# Editing a nanobody against the molybdopterin synthase sulfur carrier subunit

Target, the molybdopterin synthase sulfur carrier subunit from Rhabditina: MATPVEIRVRFFGKARELMACEETRATIPNTMSYQELKNLIFHELYIDLESIESACILAVDHTYLSDHSTVSLRPYSEVAIIPPLSGG

Starting nanobody, numbered sequentially rather than by an antibody scheme: QVQLVESGGGLVQAGGSLRLSCAASGITFTDYGMAWYRQDPGKQRALVARILNSGIHPYDDSVKGRFTISRDNAKNTVHLQMNSLKPEDTAVYYCNAHDAPLKIQYWGQGTQVTVSS

Co-folded model of the target and the binder:
């Protein structure tokens, strides 16, 4: 049973374009698997980003996440949604 | 037939308040994440707030503290309480319903909010 925490979600590149904003705040569980975080981000909260999910890298507090990580979040942790460079 | 019907928009002076409502029919309401989006002239729609049936809800940072999203599952409604309105809040506001497993979305027709200075 993870405790809710308020975080900052920042959007870069194509993600910023699709969201039409640079940052949101969200209250989410403070501990989850990386796959649970991806599902929450791309399929529940920020569904406008679903089409680029497979190309995006997530970072928490400037550290990239791996597929097998457990994600731990603190109040105002930064979750960054980082798509690949577009161009071609 | 699925319908989302918005109400509560209108003209208000800066600093004022409005309460937008969206009545949903033709869906199993608790299966849907509900949201408000806004569209400025010449721009794409942008998420204002979303509320999942679990109660998890993100906000656009620019509206945090001024807008509150809520849902009433008994009445199949979602609301956006808009306080401390600013002229830049002027937009058409759309109700959105989203079923994540089936990847289905429905949209209302929108309600105009106009904030005069």
């Amino acid at each position: 049973m993870a405790t809710p925490v308020e975080i900052r979600v920042r959007f870069f590149g194509k993600a910023r374009e699709l969201m039409a904003c640079e940052e949101t705040r969200a209250t989410i569980p403070n501990t989850m698997s990386y796959q649970e975080l991806k599902n929450l981000i791309f399929h529940e909260l920020y569904i406008d980003l679903e089409s680029i999910e497979s190309a995006c890298i997530l970072a928490v507090d400037h550290t990239y996440l791996s597929d097998h990580s457990t994600v731990s979040l603190r109040p105002y942790s930064e979750v960054a949604i980082i798509p690949p460079l577009s161009g071609g | 037939q699925v319908q989302l019907v918005e109400s509560g928009g209108g003209l208000v002076q800066a600093g004022g308040s409005l309460r937008l409502s969206c009545a949903a029919s033709g869906i199993t309401f608790t299966d849907y994440g509900m949201a408000w989006y806004r569209q400025d002239p010449g721009k794409q729609r942008a998420l204002v707030a979303r509320i999942l049936n679990s109660g998890i809800h993100p906000y656009d940072d620019s509206v945090k503290g001024r807008f509150t999203i809520s849902r009433d599952n008994a009445k199949n409604t979602v609301h956006l309480q808009m306080n401390s309105l600013k002229p830049e809040d002027t937009a058409v506001y759309y109700c959105n319903a989203h079923d994540a497993p089936l990847k289905i979305q429905y949209w209302g027709q929108g309600t105009q909010v106009t904030v005069s200075s």

All structures and changes in binding here are computed, not measured.

Design 1. Ala100→Asp is likely very detrimental to binding relative to the parent, the best design so far. In CDR3, Ala100 just grazes the target's His43 and Glu44, and the variant has no reliable pose. A carboxylate placed near Glu44 is probably repelled.

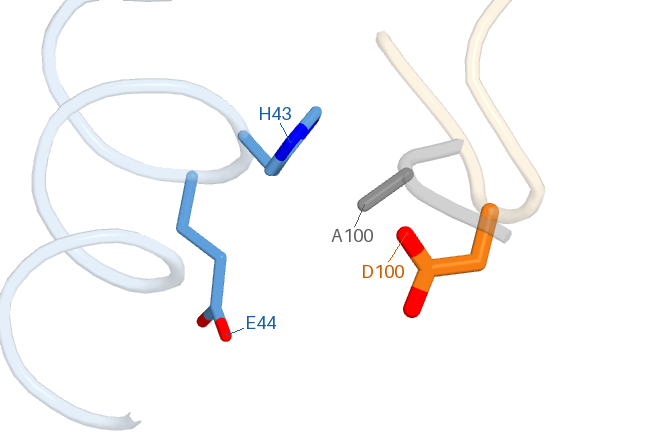
Ala100→Asp on the parent's pose near His43 and Glu44, with the old side chain gray, the new one orange and target residues blue. In every panel, a dashed line is a polar contact in that particular model; the discussion ignores those that don't recur across predictions.

Design 2. Arg50→Pro/Ala100→Leu/Gln105→Lys is predicted to weaken binding greatly. The parent's Arg50, in CDR2, hydrogen-bonds to the backbone of target Leu45 and packs against Leu45 and Ile47, while Gln105 in CDR3 also touches Ile47. Proline cannot donate that bond, but with three edits and no dependable pose, the cause stays open.

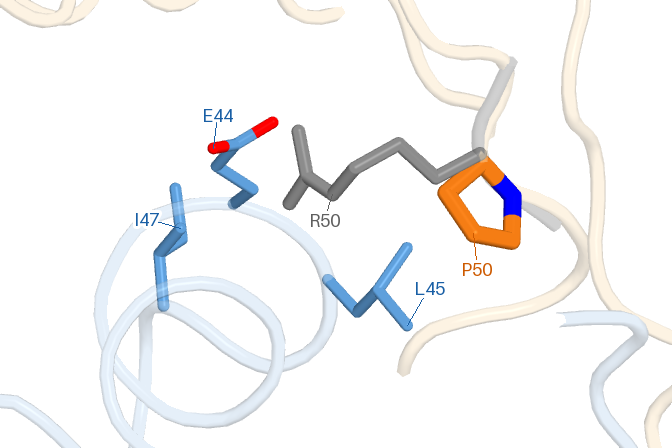
Arg50→Pro on the parent's pose, near target Glu44, Leu45 and Ile47.

Design 3. For Leu52→Arg, the computed effect is unfavorable. Leu52 in CDR2 rests against target Glu44 and Leu45. Arginine keeps the Glu44 contact and adds a salt bridge there, but lets go of Leu45. Elsewhere, framework Gln44 and Leu47 reach target Ala20 and Tyr46, respectively. These gains apparently do not repay the lost hydrophobic contact.

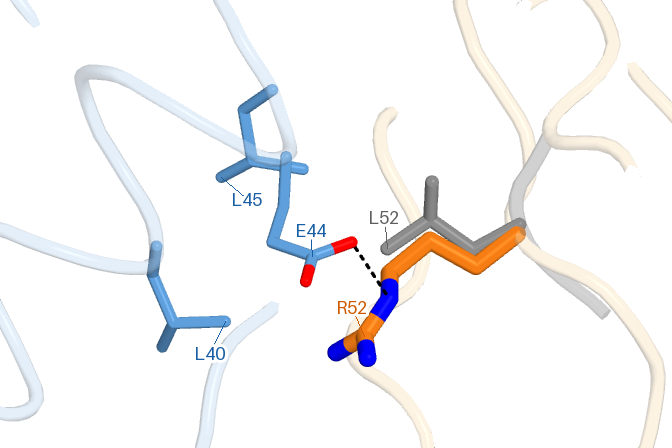
Leu52→Arg beside target Leu40, Glu44 and Leu45.

Design 4. When Arg50→Tyr is introduced, predicted binding is much weakened. The model no longer places the nanobody with confidence. This lone edit suggests that a rigid ring cannot replace arginine, whose flexible chain lies against target Leu45 and Ile47 while its tip bonds to the backbone.

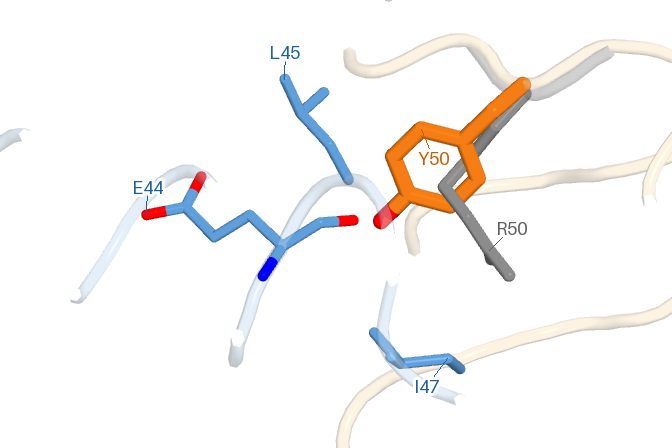
Arg50→Tyr on the parent's pose, near target Glu44, Leu45 and Ile47.

Design 5. Ile56→Thr/Tyr59→His/His98→Tyr is likely detrimental to binding. In CDR2, the smaller threonine loses Ile56's contact with target Leu45, and His59 only brushes Thr24 and Arg25, where Tyr59 made a backbone-to-backbone hydrogen bond with Arg25. In CDR3, Tyr98 lies against target Ile47 as histidine did. The CDR2 losses are plausible causes, though neither is isolated.

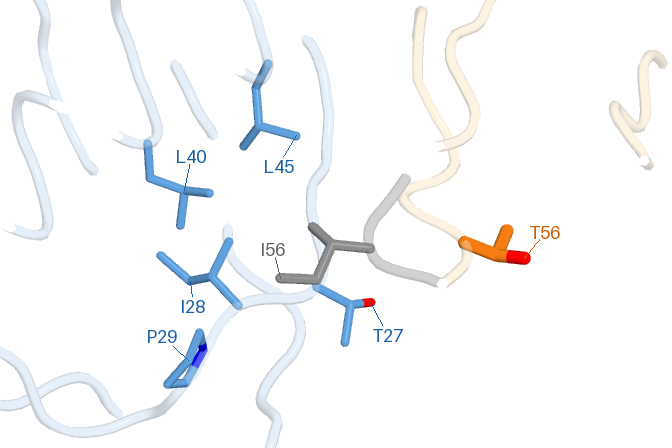
Ile56→Thr with target Thr27, Ile28, Pro29, Leu40 and Leu45.

Design 6. Arg50→Gln/Leu52→Gly/Tyr59→Trp is expected to weaken binding severely. No trustworthy pose emerges. The edits replace two side chains that cover target Leu45 and enlarge the residue paired with target Arg25, so their effects cannot be separated.

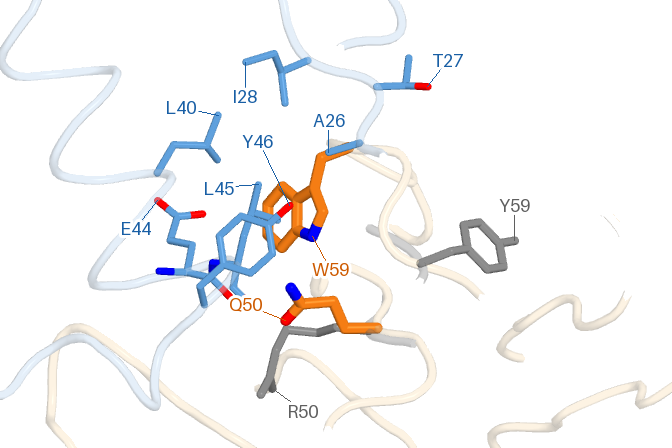
Tyr59→Trp and Arg50→Gln on the parent's pose, with target residues including Ala26, Thr27, Leu45 and Tyr46.

Design 7. For Ile56→Glu/Tyr59→Asp/Ala100→Ser, the predicted effect is strongly unfavorable. The binding pose becomes uncertain. Two new carboxylates approach an acid-rich target, one replacing a hydrophobic contact with target Leu45. Repulsion and the cost of burying charge may both contribute.

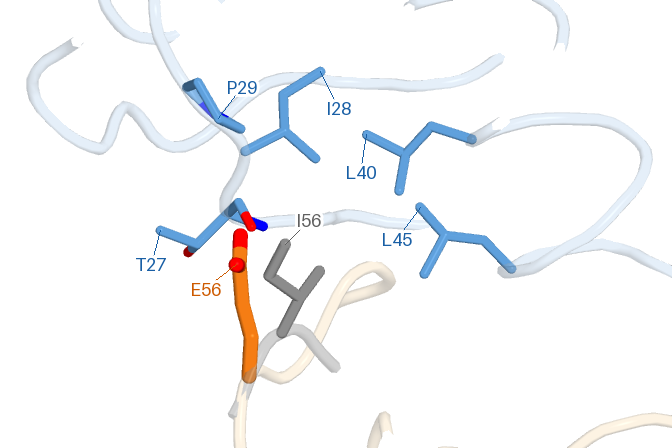
Ile56→Glu on the parent's pose, near target Ile28, Pro29, Leu40 and Leu45.

Design 8. With Arg50→Phe/His57→Leu/Lys103→Thr, modelled binding is far weaker. The complex has no settled arrangement. Phenylalanine cannot make Arg50's hydrogen bond, and threonine cannot make the salt bridge from CDR3's Lys103 to target Glu50. His57 in CDR2 only skims target Ala26 and Thr27, and leucine's own effect is unknown.

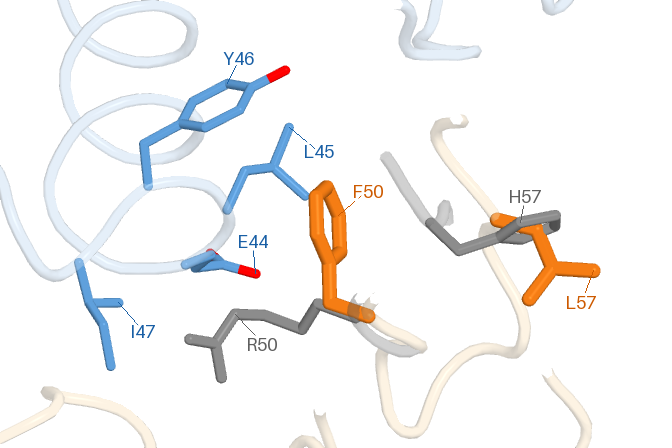
Arg50→Phe and His57→Leu on the parent's pose, with target Glu44, Leu45, Tyr46 and Ile47.

Design 9. Leu52→Gly alone is likely very detrimental to binding. Glycine removes the side chain that lies against target Glu44 and Leu45 and may loosen CDR2, and no reliable pose remains. This edit could by itself account for the result of design 6.

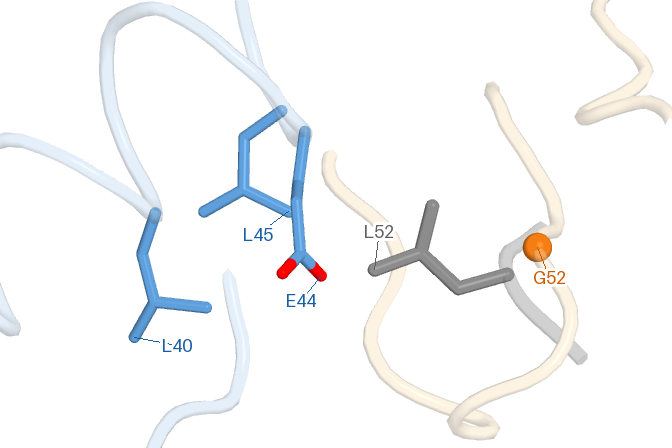
Leu52→Gly beside target Leu40, Glu44 and Leu45.

Design 10. Lys103→Glu is predicted to weaken binding sharply. Lysine packs against target Glu50 and pairs with its charge. Reversing that charge presumably turns attraction into repulsion, although the variant's pose is too uncertain to show it.

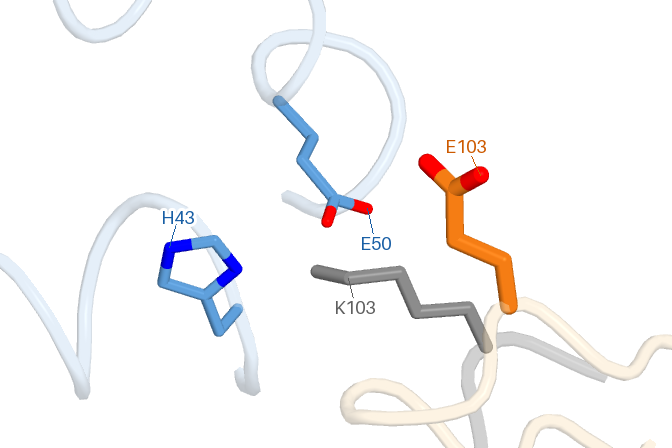
Lys103→Glu on the parent's pose, near target His43 and Glu50.

Design 11. For Leu52→Phe/Tyr59→His/Lys103→Arg, the computed effect is highly unfavorable. No convincing pose is found, even though position 52 stays hydrophobic and position 103 stays positive. Shape may matter as much as chemical class, but His59 also appears in the weaker design 5, and no edit can be singled out.

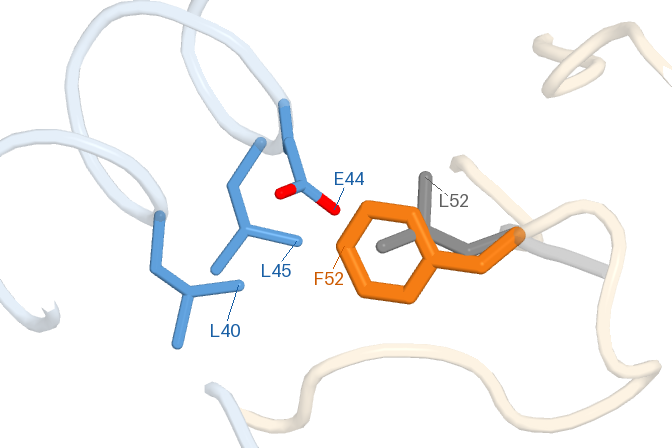
Leu52→Phe on the parent's pose, near target Leu40, Glu44 and Leu45.

Design 12. When Tyr59→Lys is introduced, predicted binding drops steeply. The nanobody loses its well-defined placement. Tyr59 bonds to target Arg25 through its backbone, which lysine could also do, so that contact does not explain the result. The ring may help hold this stretch of the nanobody in shape.

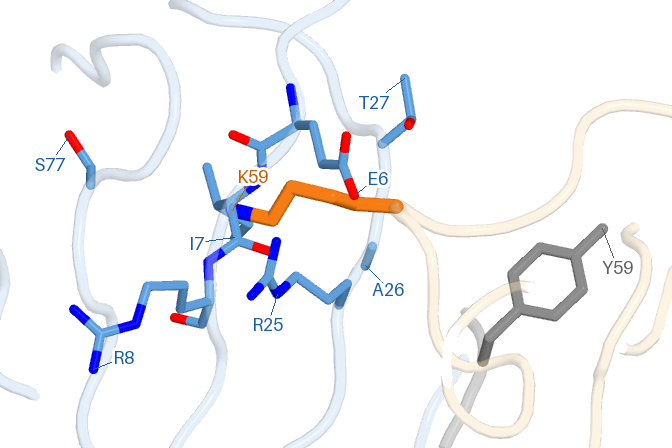
Tyr59→Lys on the parent's pose, with target residues including Glu6, Arg8, Arg25 and Thr27.

Design 13. Gly33→Ser/His57→Phe/Asp99→Asn is likely beneficial for binding. Where histidine made only glancing contact, Phe57 packs against target Thr27, Ile28 and Pro29. Ser33 in CDR1 now grazes target Glu44, while position 99 in CDR3 sheds a negative charge and still has no steady contact. Ile56 slips off target Leu45. The hydrophobic ring is an appealing explanation, but the credit belongs to the set, and all three edits carry forward in the new parent.

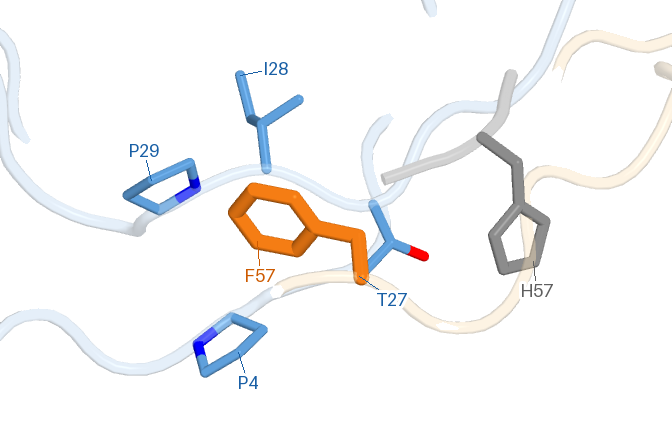
His57→Phe, with the earlier binder laid onto this design's pose, near target Pro4, Thr27, Ile28 and Pro29.

Design 14. Gly55→Leu is expected to weaken binding greatly. Gly55 in CDR2 has no steady contact. Leucine reaches target Pro4, but Leu52 comes away from target Leu45. Replacing the flexible glycine may reshape the loop, trading a central contact for a peripheral one.

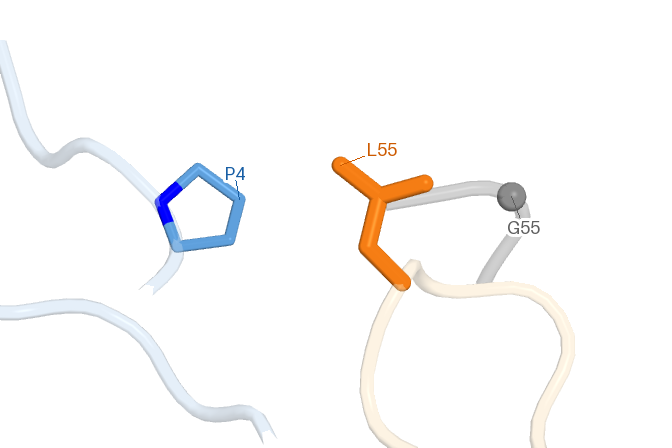
Gly55→Leu near target Pro4, with the parent laid onto this design's pose.

Design 15. For Leu52→His, the predicted effect is strongly unfavorable. Histidine packs against target Glu44 and hydrogen-bonds to both its side chain and its backbone, yet gives up Leu45. As with arginine in design 3, polar bonds to Glu44 seem a poor substitute for leucine's fit.

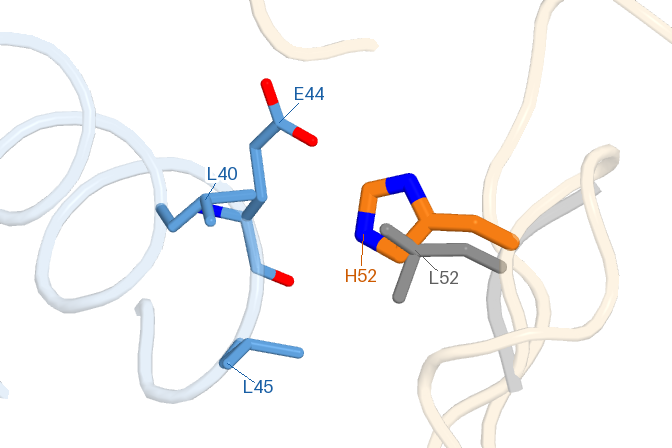
Leu52→His beside target Leu40, Glu44 and Leu45.

Design 16. When Pro58→Val is introduced, predicted binding is greatly improved. Pro58 in CDR2 touches target Leu45 and Tyr46 in the starting design but has no steady contact in the current parent. Valine packs against both, as well as target Ala26. Framework Gln44 also gains hydrogen bonds to the backbone of target Glu17 and Leu18 and rests on Ala20. Valine suits an extended backbone, so it may seat CDR2 along the target's strand while filling the hydrophobic patch. This design becomes the parent.

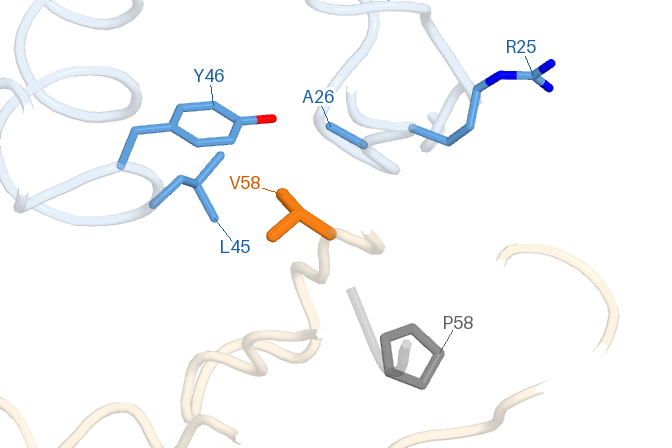
Pro58→Val, with the earlier binder laid onto this design's pose, near target Arg25, Ala26, Leu45 and Tyr46.

Design 17. Tyr32→Asn is likely about neutral for binding. Neither residue at this CDR1 position holds a contact with the target. Framework Leu47 loses its contact with target Tyr46 at no evident cost, and the parent is kept.

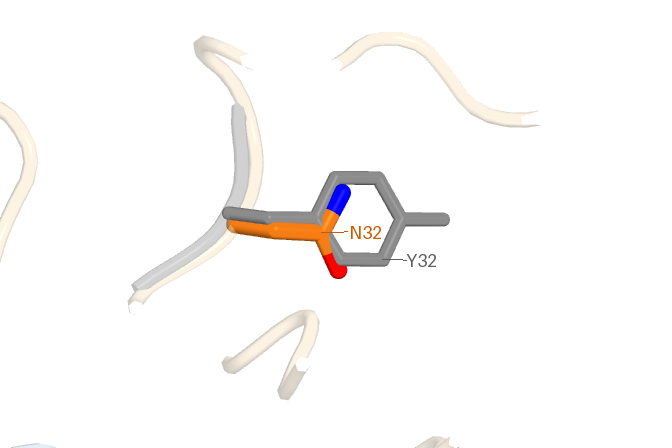
Tyr32→Asn, with no target residue close enough to be drawn.

The best overall is design 16, carrying Gly33→Ser/His57→Phe/Pro58→Val/Asp99→Asn. It has a confidently modelled interface and is predicted to bind far better than the starting nanobody.

Final sequence: QVQLVESGGGLVQAGGSLRLSCAASGITFTDYSMAWYRQDPGKQRALVARILNSGIFVYDDSVKGRFTISRDNAKNTVHLQMNSLKPEDTAVYYCNAHNAPLKIQYWGQGTQVTVSS

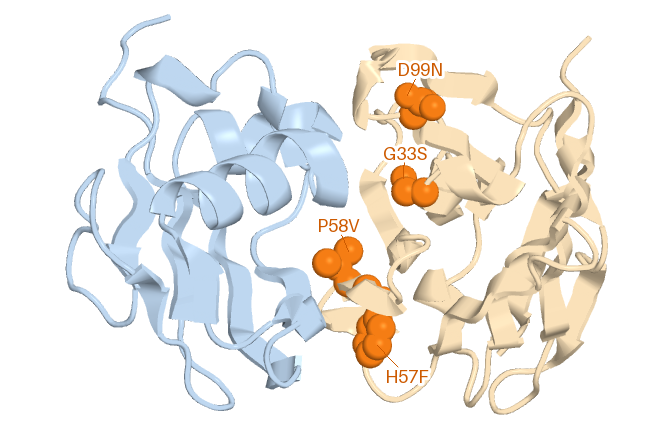
The whole final complex, with the target pale blue, the nanobody pale orange and side chains that differ from the start as orange spheres.

For this target, the predictions favor a CDR2 that covers Leu45 with well-fitted side chains. The nanobody's Leu52, Ile56 and Val58 supply aliphatic packing, with Ile56 also reaching target Ile28, Pro29 and Leu40 in the final model. Arg50 adds both packing and a hydrogen bond to the target's backbone. Alongside, Phe57, Tyr59 and Asp61 pair backbone to backbone with the target's strand at Thr27, Arg25 and Glu23, respectively, and the best design has aromatic rings at 57 and 59.

Around this core, the models favor complementary charges: the nanobody's Lys103, Lys64 and Asp61 meet target Glu50, Glu6 and Arg25, respectively. His98 and Gln105 flank target Ile47. From the framework, Tyr37 hydrogen-bonds to target Asp48, Gln44 bonds to the backbone of Glu17 and Leu18, and Leu47 covers Met19 and Tyr46, though none of these three was varied.

The predictions disfavor acids at nanobody positions 100 and 103, tyrosine at 50, lysine at 59, leucine at 55, and glycine, arginine or histidine at 52. Above all, they argue against giving up packing on the target's Leu45 for extra polar bonds to its Glu44.